A minibinder for a phage deoxycytidine triphosphate deaminase

A valine sits among largely polar neighbors on the surface of deoxycytidine triphosphate deaminase from unclassified Caudoviricetes. The loop-rich site around it was the target of a 73-residue minibinder, which was altered one mutation at a time. Nothing was measured in a lab: every structure and effect on binding here is a model's prediction.

Target sequence: MLNDITIEQCVDHQDLILPYTEKQLNPNSYDVTLQDTIIIFTSDVEDCYCYADGGDHTLHGVRTESVKIDGHYMLQPGQFVLGATVEKISLPDNMMARFDGKSSLGRLGLCTHVTAGFIDAGFIGTITVELKNENSFPIMLKPGMRIGQVSFEYLNAAAAKPYGMVGHYQNQHAPQPAVEV

Starting binder: SDPRIRRAVDFLRNLVLESPSNKGYAIEVFAELLERKGGVSEEKAEEIAERLASMSLEEAAEYMEEVYQKYLN

Co-folded model of the target and the binder:
Amino acid sequence: MLNDITIEQCVDHQDLILPYTEKQLNPNSYDVTLQDTIIIFTSDVEDCYCYADGGDHTLHGVRTESVKIDGHYMLQPGQFVLGATVEKISLPDNMMARFDGKSSLGRLGLCTHVTAGFIDAGFIGTITVELKNENSFPIMLKPGMRIGQVSFEYLNAAAAKPYGMVGHYQNQHAPQPAVEV
Amino acid sequence: SDPRIRRAVDFLRNLVLESPSNKGYAIEVFAELLERKGGVSEEKAEEIAERLASMSLEEAAEYMEEVYQKYLN
């Protein structure tokens, strides 16, 4: 796991994180912030559902909308939205990353990832975040708030199939819903 | 000039233009870049940040470029 010195060296030499501020650097991770674009899921039909089969994703009766937050967004109890980081990461083919939530937000009932904390070697882009309000009252989201942290690890060697070769979300700049394969 | 600083400033200017509710965050990061890489005092960086905050999105992006040329290039 990369420490603060090595993370900063990789920023200076490889643009590992853009934009970068040392105020967001932790001993072995980097705090990332919320971008003002979110994706909201809506439906007008009672029999709506999501269907997944081996990596395909189908929304039946469910729509997604890309929304720009104006100042703040009140995430309602039980509401799920997709967000993204402001920060772009650029992983070489021998480095992976992990996205983790912050304990202070988790203690308020804000989940910031469901399963996808694992970021494959060679990934370039902003990080999509999976925001869920697990509490019984609204949670205020503000663009620029710290929503998680990223740690970095070298692989034992460069990946034979890095993300740029096989990945679905390469060079993303905003949150994206799941894509069909 | 340092191309990494150029890219950082280009990113922040674009963030201001494309993500209006992230303007405040972009200004904070820009002010810290001025202090850490531009030799700008905390007081001067805060003055520049306040000026940026009072501008339109387009004016702020343009002023960031002027400030880049003066202190970071």

The binder's first helix laid Phe11, Leu12 and Leu15 across the target's Leu18, Pro19 and that valine, Val86. A connecting loop ran past target Asp36, and the second helix returned toward target Thr21. Each variant was compared with the reference, meaning the best design up to that point.

E18Q is worth a look because it was predicted to impair binding severely. Glu18, in the binder's first helix, had hydrogen-bonded through its backbone to target Lys68, whereas the glutamine variant could not be placed reliably. Glutamine has the same backbone, so that bond does not explain the loss, though a negative charge near the lysine may have mattered.

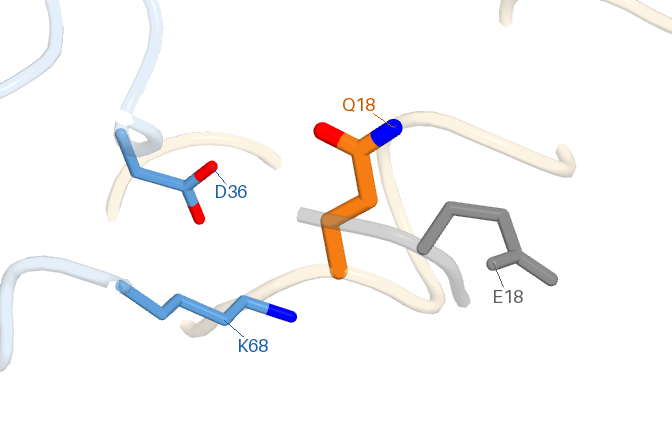
E18Q beside target Asp36 and Lys68, with the old side chain in gray, the new one in orange and target residues in blue. Each close-up shows one of several predicted models, with close polar atoms joined by dashes; the discussion ignores those that don't recur across predictions.

E32D in the binder was expected to raise affinity, and it became the reference. On the second helix, Glu32 had hydrogen-bonded to target Thr21 and rested against Thr21 and Lys23. Aspartate kept the Thr21 contacts, left Lys23 and sat near the like-charged target Glu22, while binder Val29 gained contact with target Pro19. The helix may have settled more snugly, but the contacts offer no clear cause.

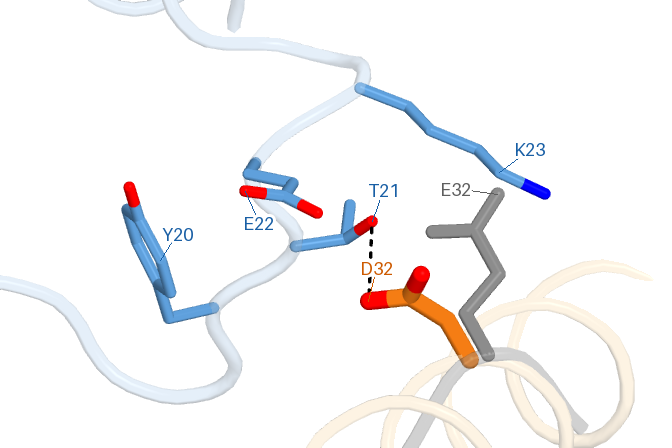
E32D with target Tyr20, Thr21, Glu22 and Lys23.

For the V29Y variant, predicted binding fell far below the reference. Where this second-helix valine had touched target Pro19, tyrosine also reached Tyr20 and Thr21 and hydrogen-bonded to Gln24 and Glu87. However, binder Glu18 and Ser21 lost hydrogen bonds, suggesting that the bulky ring made its new contacts at the expense of the loop region.

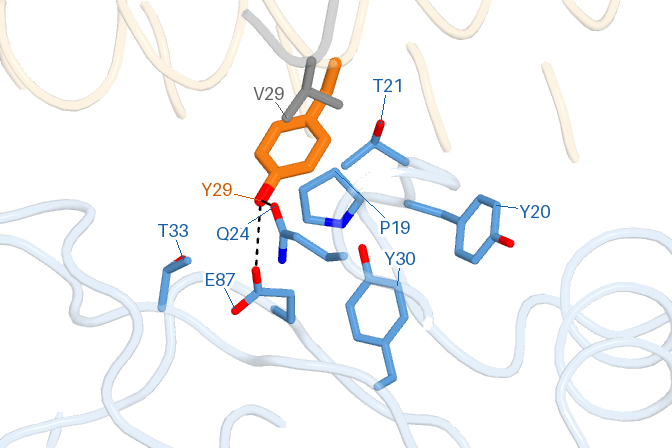
V29Y among target Pro19, Tyr20, Thr21, Gln24 and Glu87.

Against the reference, Y25L likely lost heavily on binding. Tyr25, on the second helix, had lain against target Gln24, Thr33, Val86 and Gly144 and hydrogen-bonded to Gln24 and Glu87. Leucine, lacking both ring and hydroxyl, kept only Thr33 and Val86. This partly greasy, partly polar patch seems to suit a side chain with both properties.

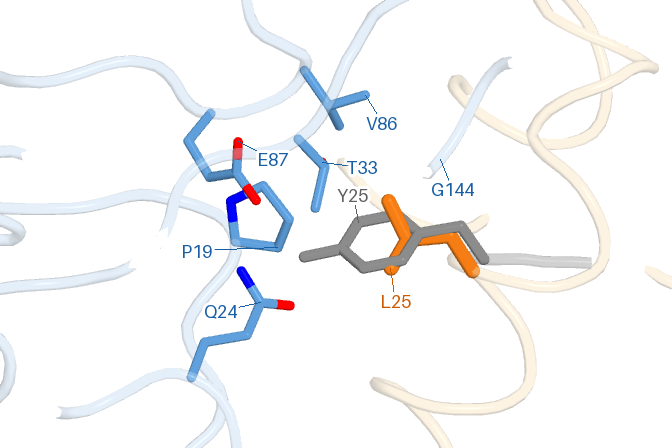
Y25L facing target Gln24, Thr33, Val86 and Glu87.

N22L deserves a look because it improved predicted binding, and it joined E32D in the reference. The loop asparagine had touched target Gln35 and hydrogen-bonded to the backbone of Leu34 and Asp36. Leucine instead nestled against target Asp36, Val86 and Pro143, and covering that nonpolar surface probably repaid the lost bonds. New hydrogen bonds also linked binder Ser19 to target Asp36 and binder Arg4 to the backbone of target His13.

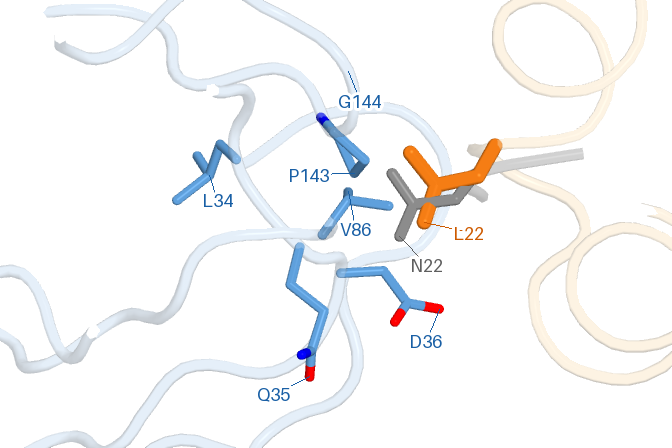
N22L with target Leu34, Gln35, Asp36, Val86 and Pro143.

S21T in the binder's loop was expected to leave affinity about the same, and it was not kept. Serine had hydrogen-bonded to the backbone of target Ile69 and Gly71 and touched Pro143. Threonine dropped those bonds and leaned on Asp70, Gly71 and Pro143, apparently an even trade of polar contacts for packing.

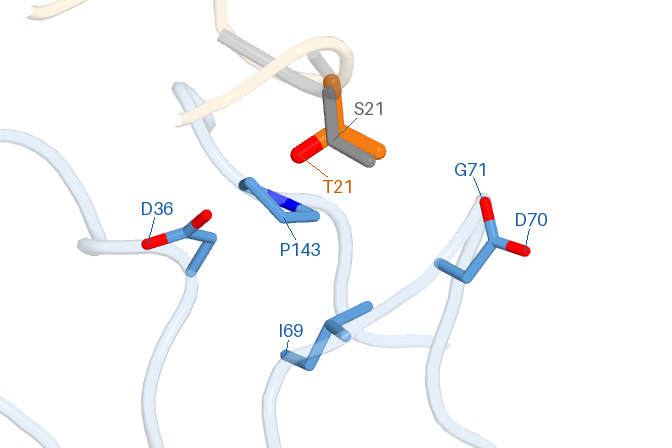
S21T near target Ile69, Asp70, Gly71 and Pro143.

When binding was modelled for R4D, the result was a large loss, with no dependable placement on the target. Arg4, early in the first helix, had hydrogen-bonded to the backbone of target Asp12 and His13 and lain against His13 and Asp15. Aspartate cannot donate those bonds, and its charge was probably unwelcome in this acidic patch.

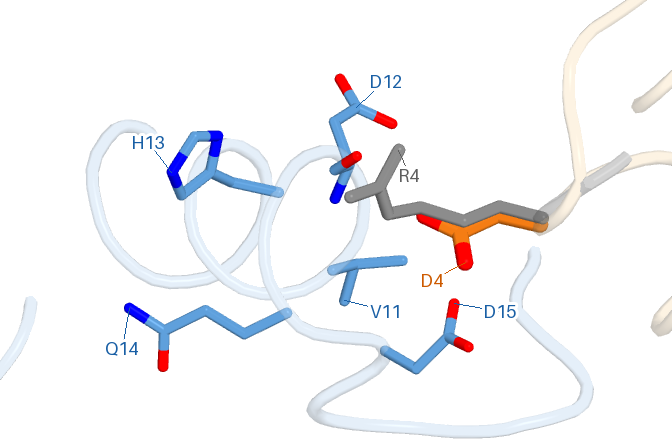
R4D laid onto the earlier design's pose, beside target Asp12, His13 and Asp15.

Against the reference, S21V likely tied on binding, so serine stayed. Valine could not make serine's hydrogen bonds to the target backbone, but it touched target Asp36, Asp70, Gly71 and Pro143. As with threonine, added packing seemed to compensate, so this loop position did not appear to need a hydroxyl.

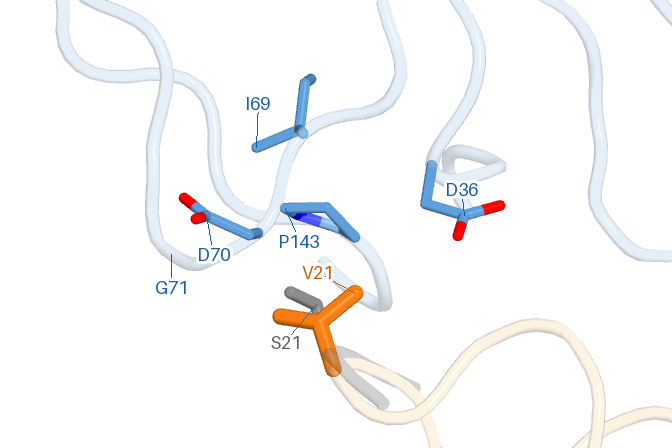
S21V near target Asp36, Asp70, Gly71 and Pro143.

S19D merits a look because it sharply weakened predicted binding. Ser19 in the loop had hydrogen-bonded to target Asp36, and the mutation replaced that bond with two acids side by side. Their repulsion probably outweighed a new salt bridge to target Lys68.

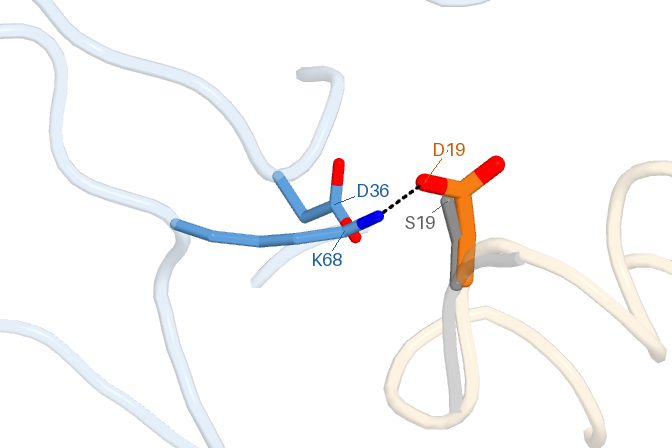
S19D with target Asp36 and Lys68.

S19G in the binder was expected to lower affinity. Glycine gave up the hydrogen bond to target Asp36 and made no lasting contact, while binder Phe11 slipped off target Val86. Both the missing hydroxyl and a more flexible loop could have contributed.

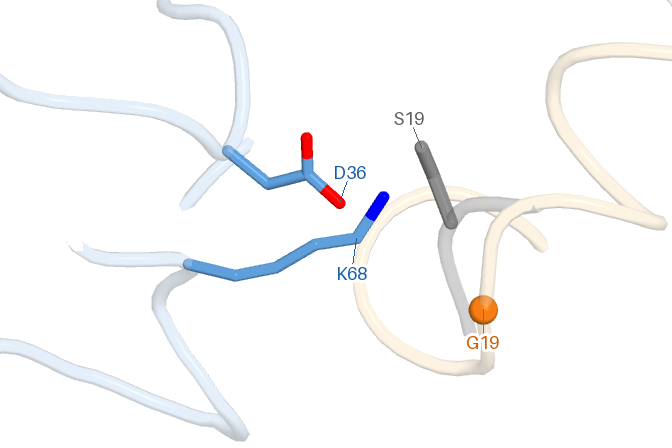
S19G with target Asp36 and Lys68.

For the D32K variant, computed binding was on a par with the reference, which kept its aspartate. Lysine abandoned the hydrogen bonds to target Thr21 and the Glu22 backbone and lay along Glu22 and Lys23. Binder Arg36 left target Tyr20 and Glu22 for a salt bridge with Asp12, and binder Glu28 paired with target Lys23. This part of the second helix seemed able to rearrange around either charge.

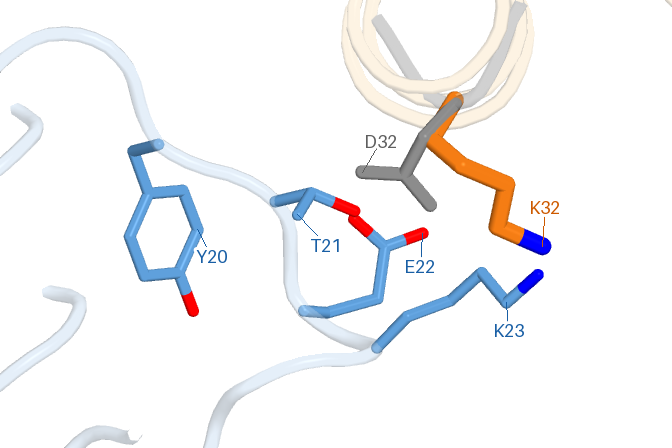
D32K beside target Tyr20, Thr21, Glu22 and Lys23.

Compared with the reference, R7M likely drew level on binding and was not carried forward. The first-helix arginine had formed a salt bridge with target Asp15, whereas methionine rested on Asp15 and Leu18. Binder Arg4 took over the salt bridge, which may have cushioned the change.

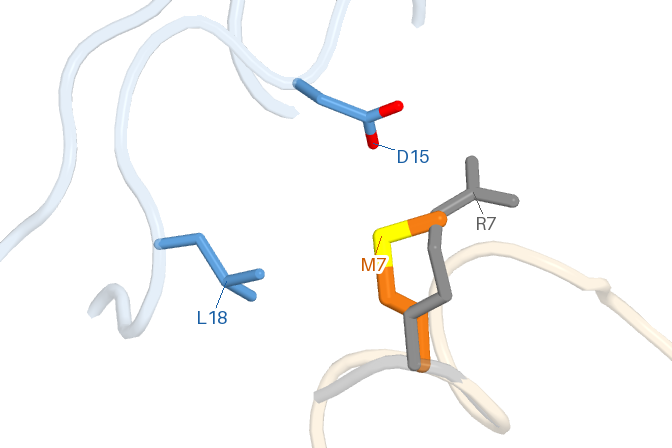
R7M with target Asp15 and Leu18.

A53E is worth a look because it left predicted binding essentially unmoved. This position lies on the third helix, where neither alanine nor glutamate held a contact with the target. Small contact shifts at binder Arg4 and Phe11 had no evident net effect, and alanine stayed.

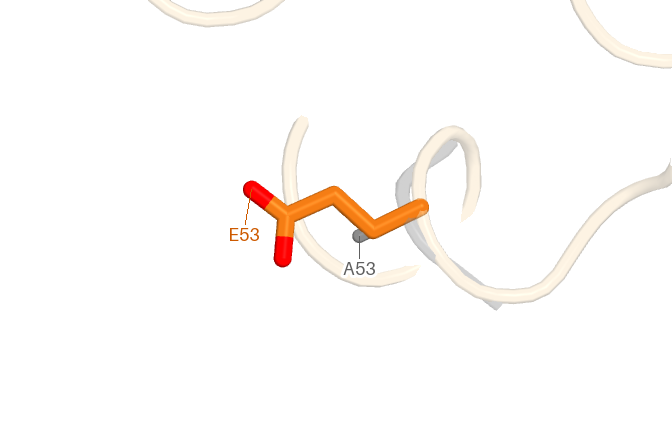
A53E, with no target residue close enough to draw.

S19N in the binder was expected to reduce affinity. Like serine, asparagine hydrogen-bonded to target Asp36, but it also pressed against it. Binder Phe11 lost target Val86, and binder Arg36 swung from target Tyr20 and Glu22 to Asp12. Taken with the aspartate and glycine variants, this suggests that the loop position favors a hydrogen-bond donor that is also small.

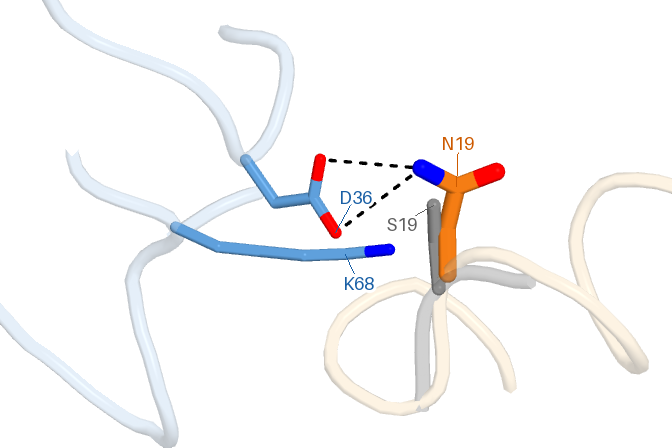
S19N with target Asp36 and Lys68.

Modelled binding for V29F came out below the reference. Val29 had by now been resting on target Thr21, and phenylalanine added Pro19 and Tyr20. Meanwhile, binder Tyr25 lost its hydrogen bond to target Gln24, and binder Asp32 lost its bond to the backbone of target Glu22. As with tyrosine, an aromatic ring here appeared to disturb other contacts.

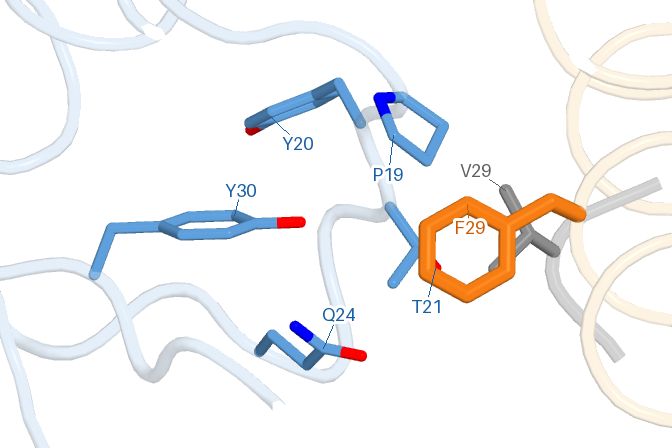
V29F among target Pro19, Tyr20, Thr21 and Gln24.

Against the reference, L22F likely lost on binding by a wide margin. Phenylalanine kept leucine's contacts with target Asp36, Val86 and Pro143 and added Gln35 and Gly144. However, binder Leu15 came off target Val86, and binder Ser21 lost its bonds to the backbone of target Ile69 and Gly71. The ring was probably too large for the loop to stay seated.

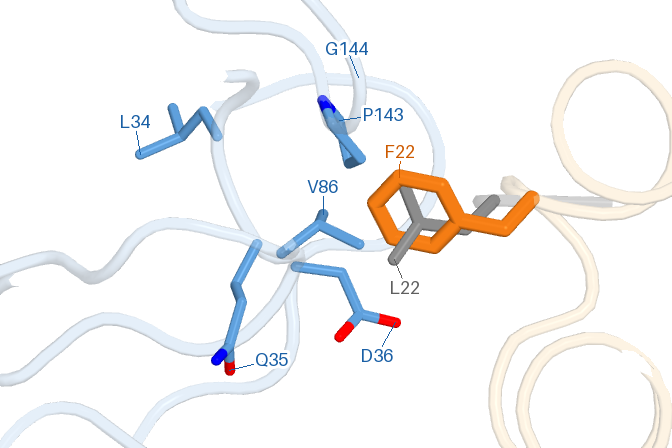
L22F with target Gln35, Asp36, Val86, Pro143 and Gly144.

The best design carried N22L/E32D. It was predicted to bind far better than the starting binder, and its interface was modelled with confidence.

Final binder: SDPRIRRAVDFLRNLVLESPSLKGYAIEVFADLLERKGGVSEEKAEEIAERLASMSLEEAAEYMEEVYQKYLN

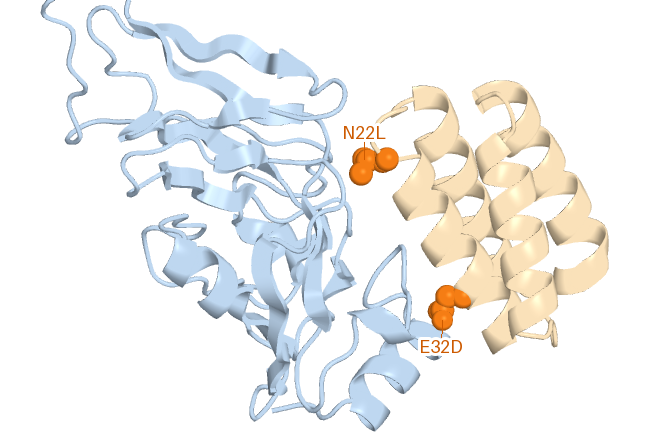
The final complex, with the target in pale blue, the binder in pale orange and the N22L/E32D side chains as orange spheres.

For this target, the predictions favored a nonpolar center, with binder Phe11, Leu12, Leu15 and Leu22 covering target Leu18, Pro19, Val86 and Pro143. Beside it, binder Tyr25 supplied both a ring for packing and hydrogen bonds to target Gln24 and Glu87. Around that center, they favored arginine at binder position 4 facing the acidic patch, glutamate at 18, and a small donor, serine, at 19 for target Asp36.

Binder positions 7, 21 and 53 tolerated the replacements tried, and at 32 aspartate beat glutamate while lysine did about as well as aspartate. The predictions argued against acids at binder positions 4 and 19, and against aromatic rings at 22 and 29, where leucine and valine fared better despite touching less of the target.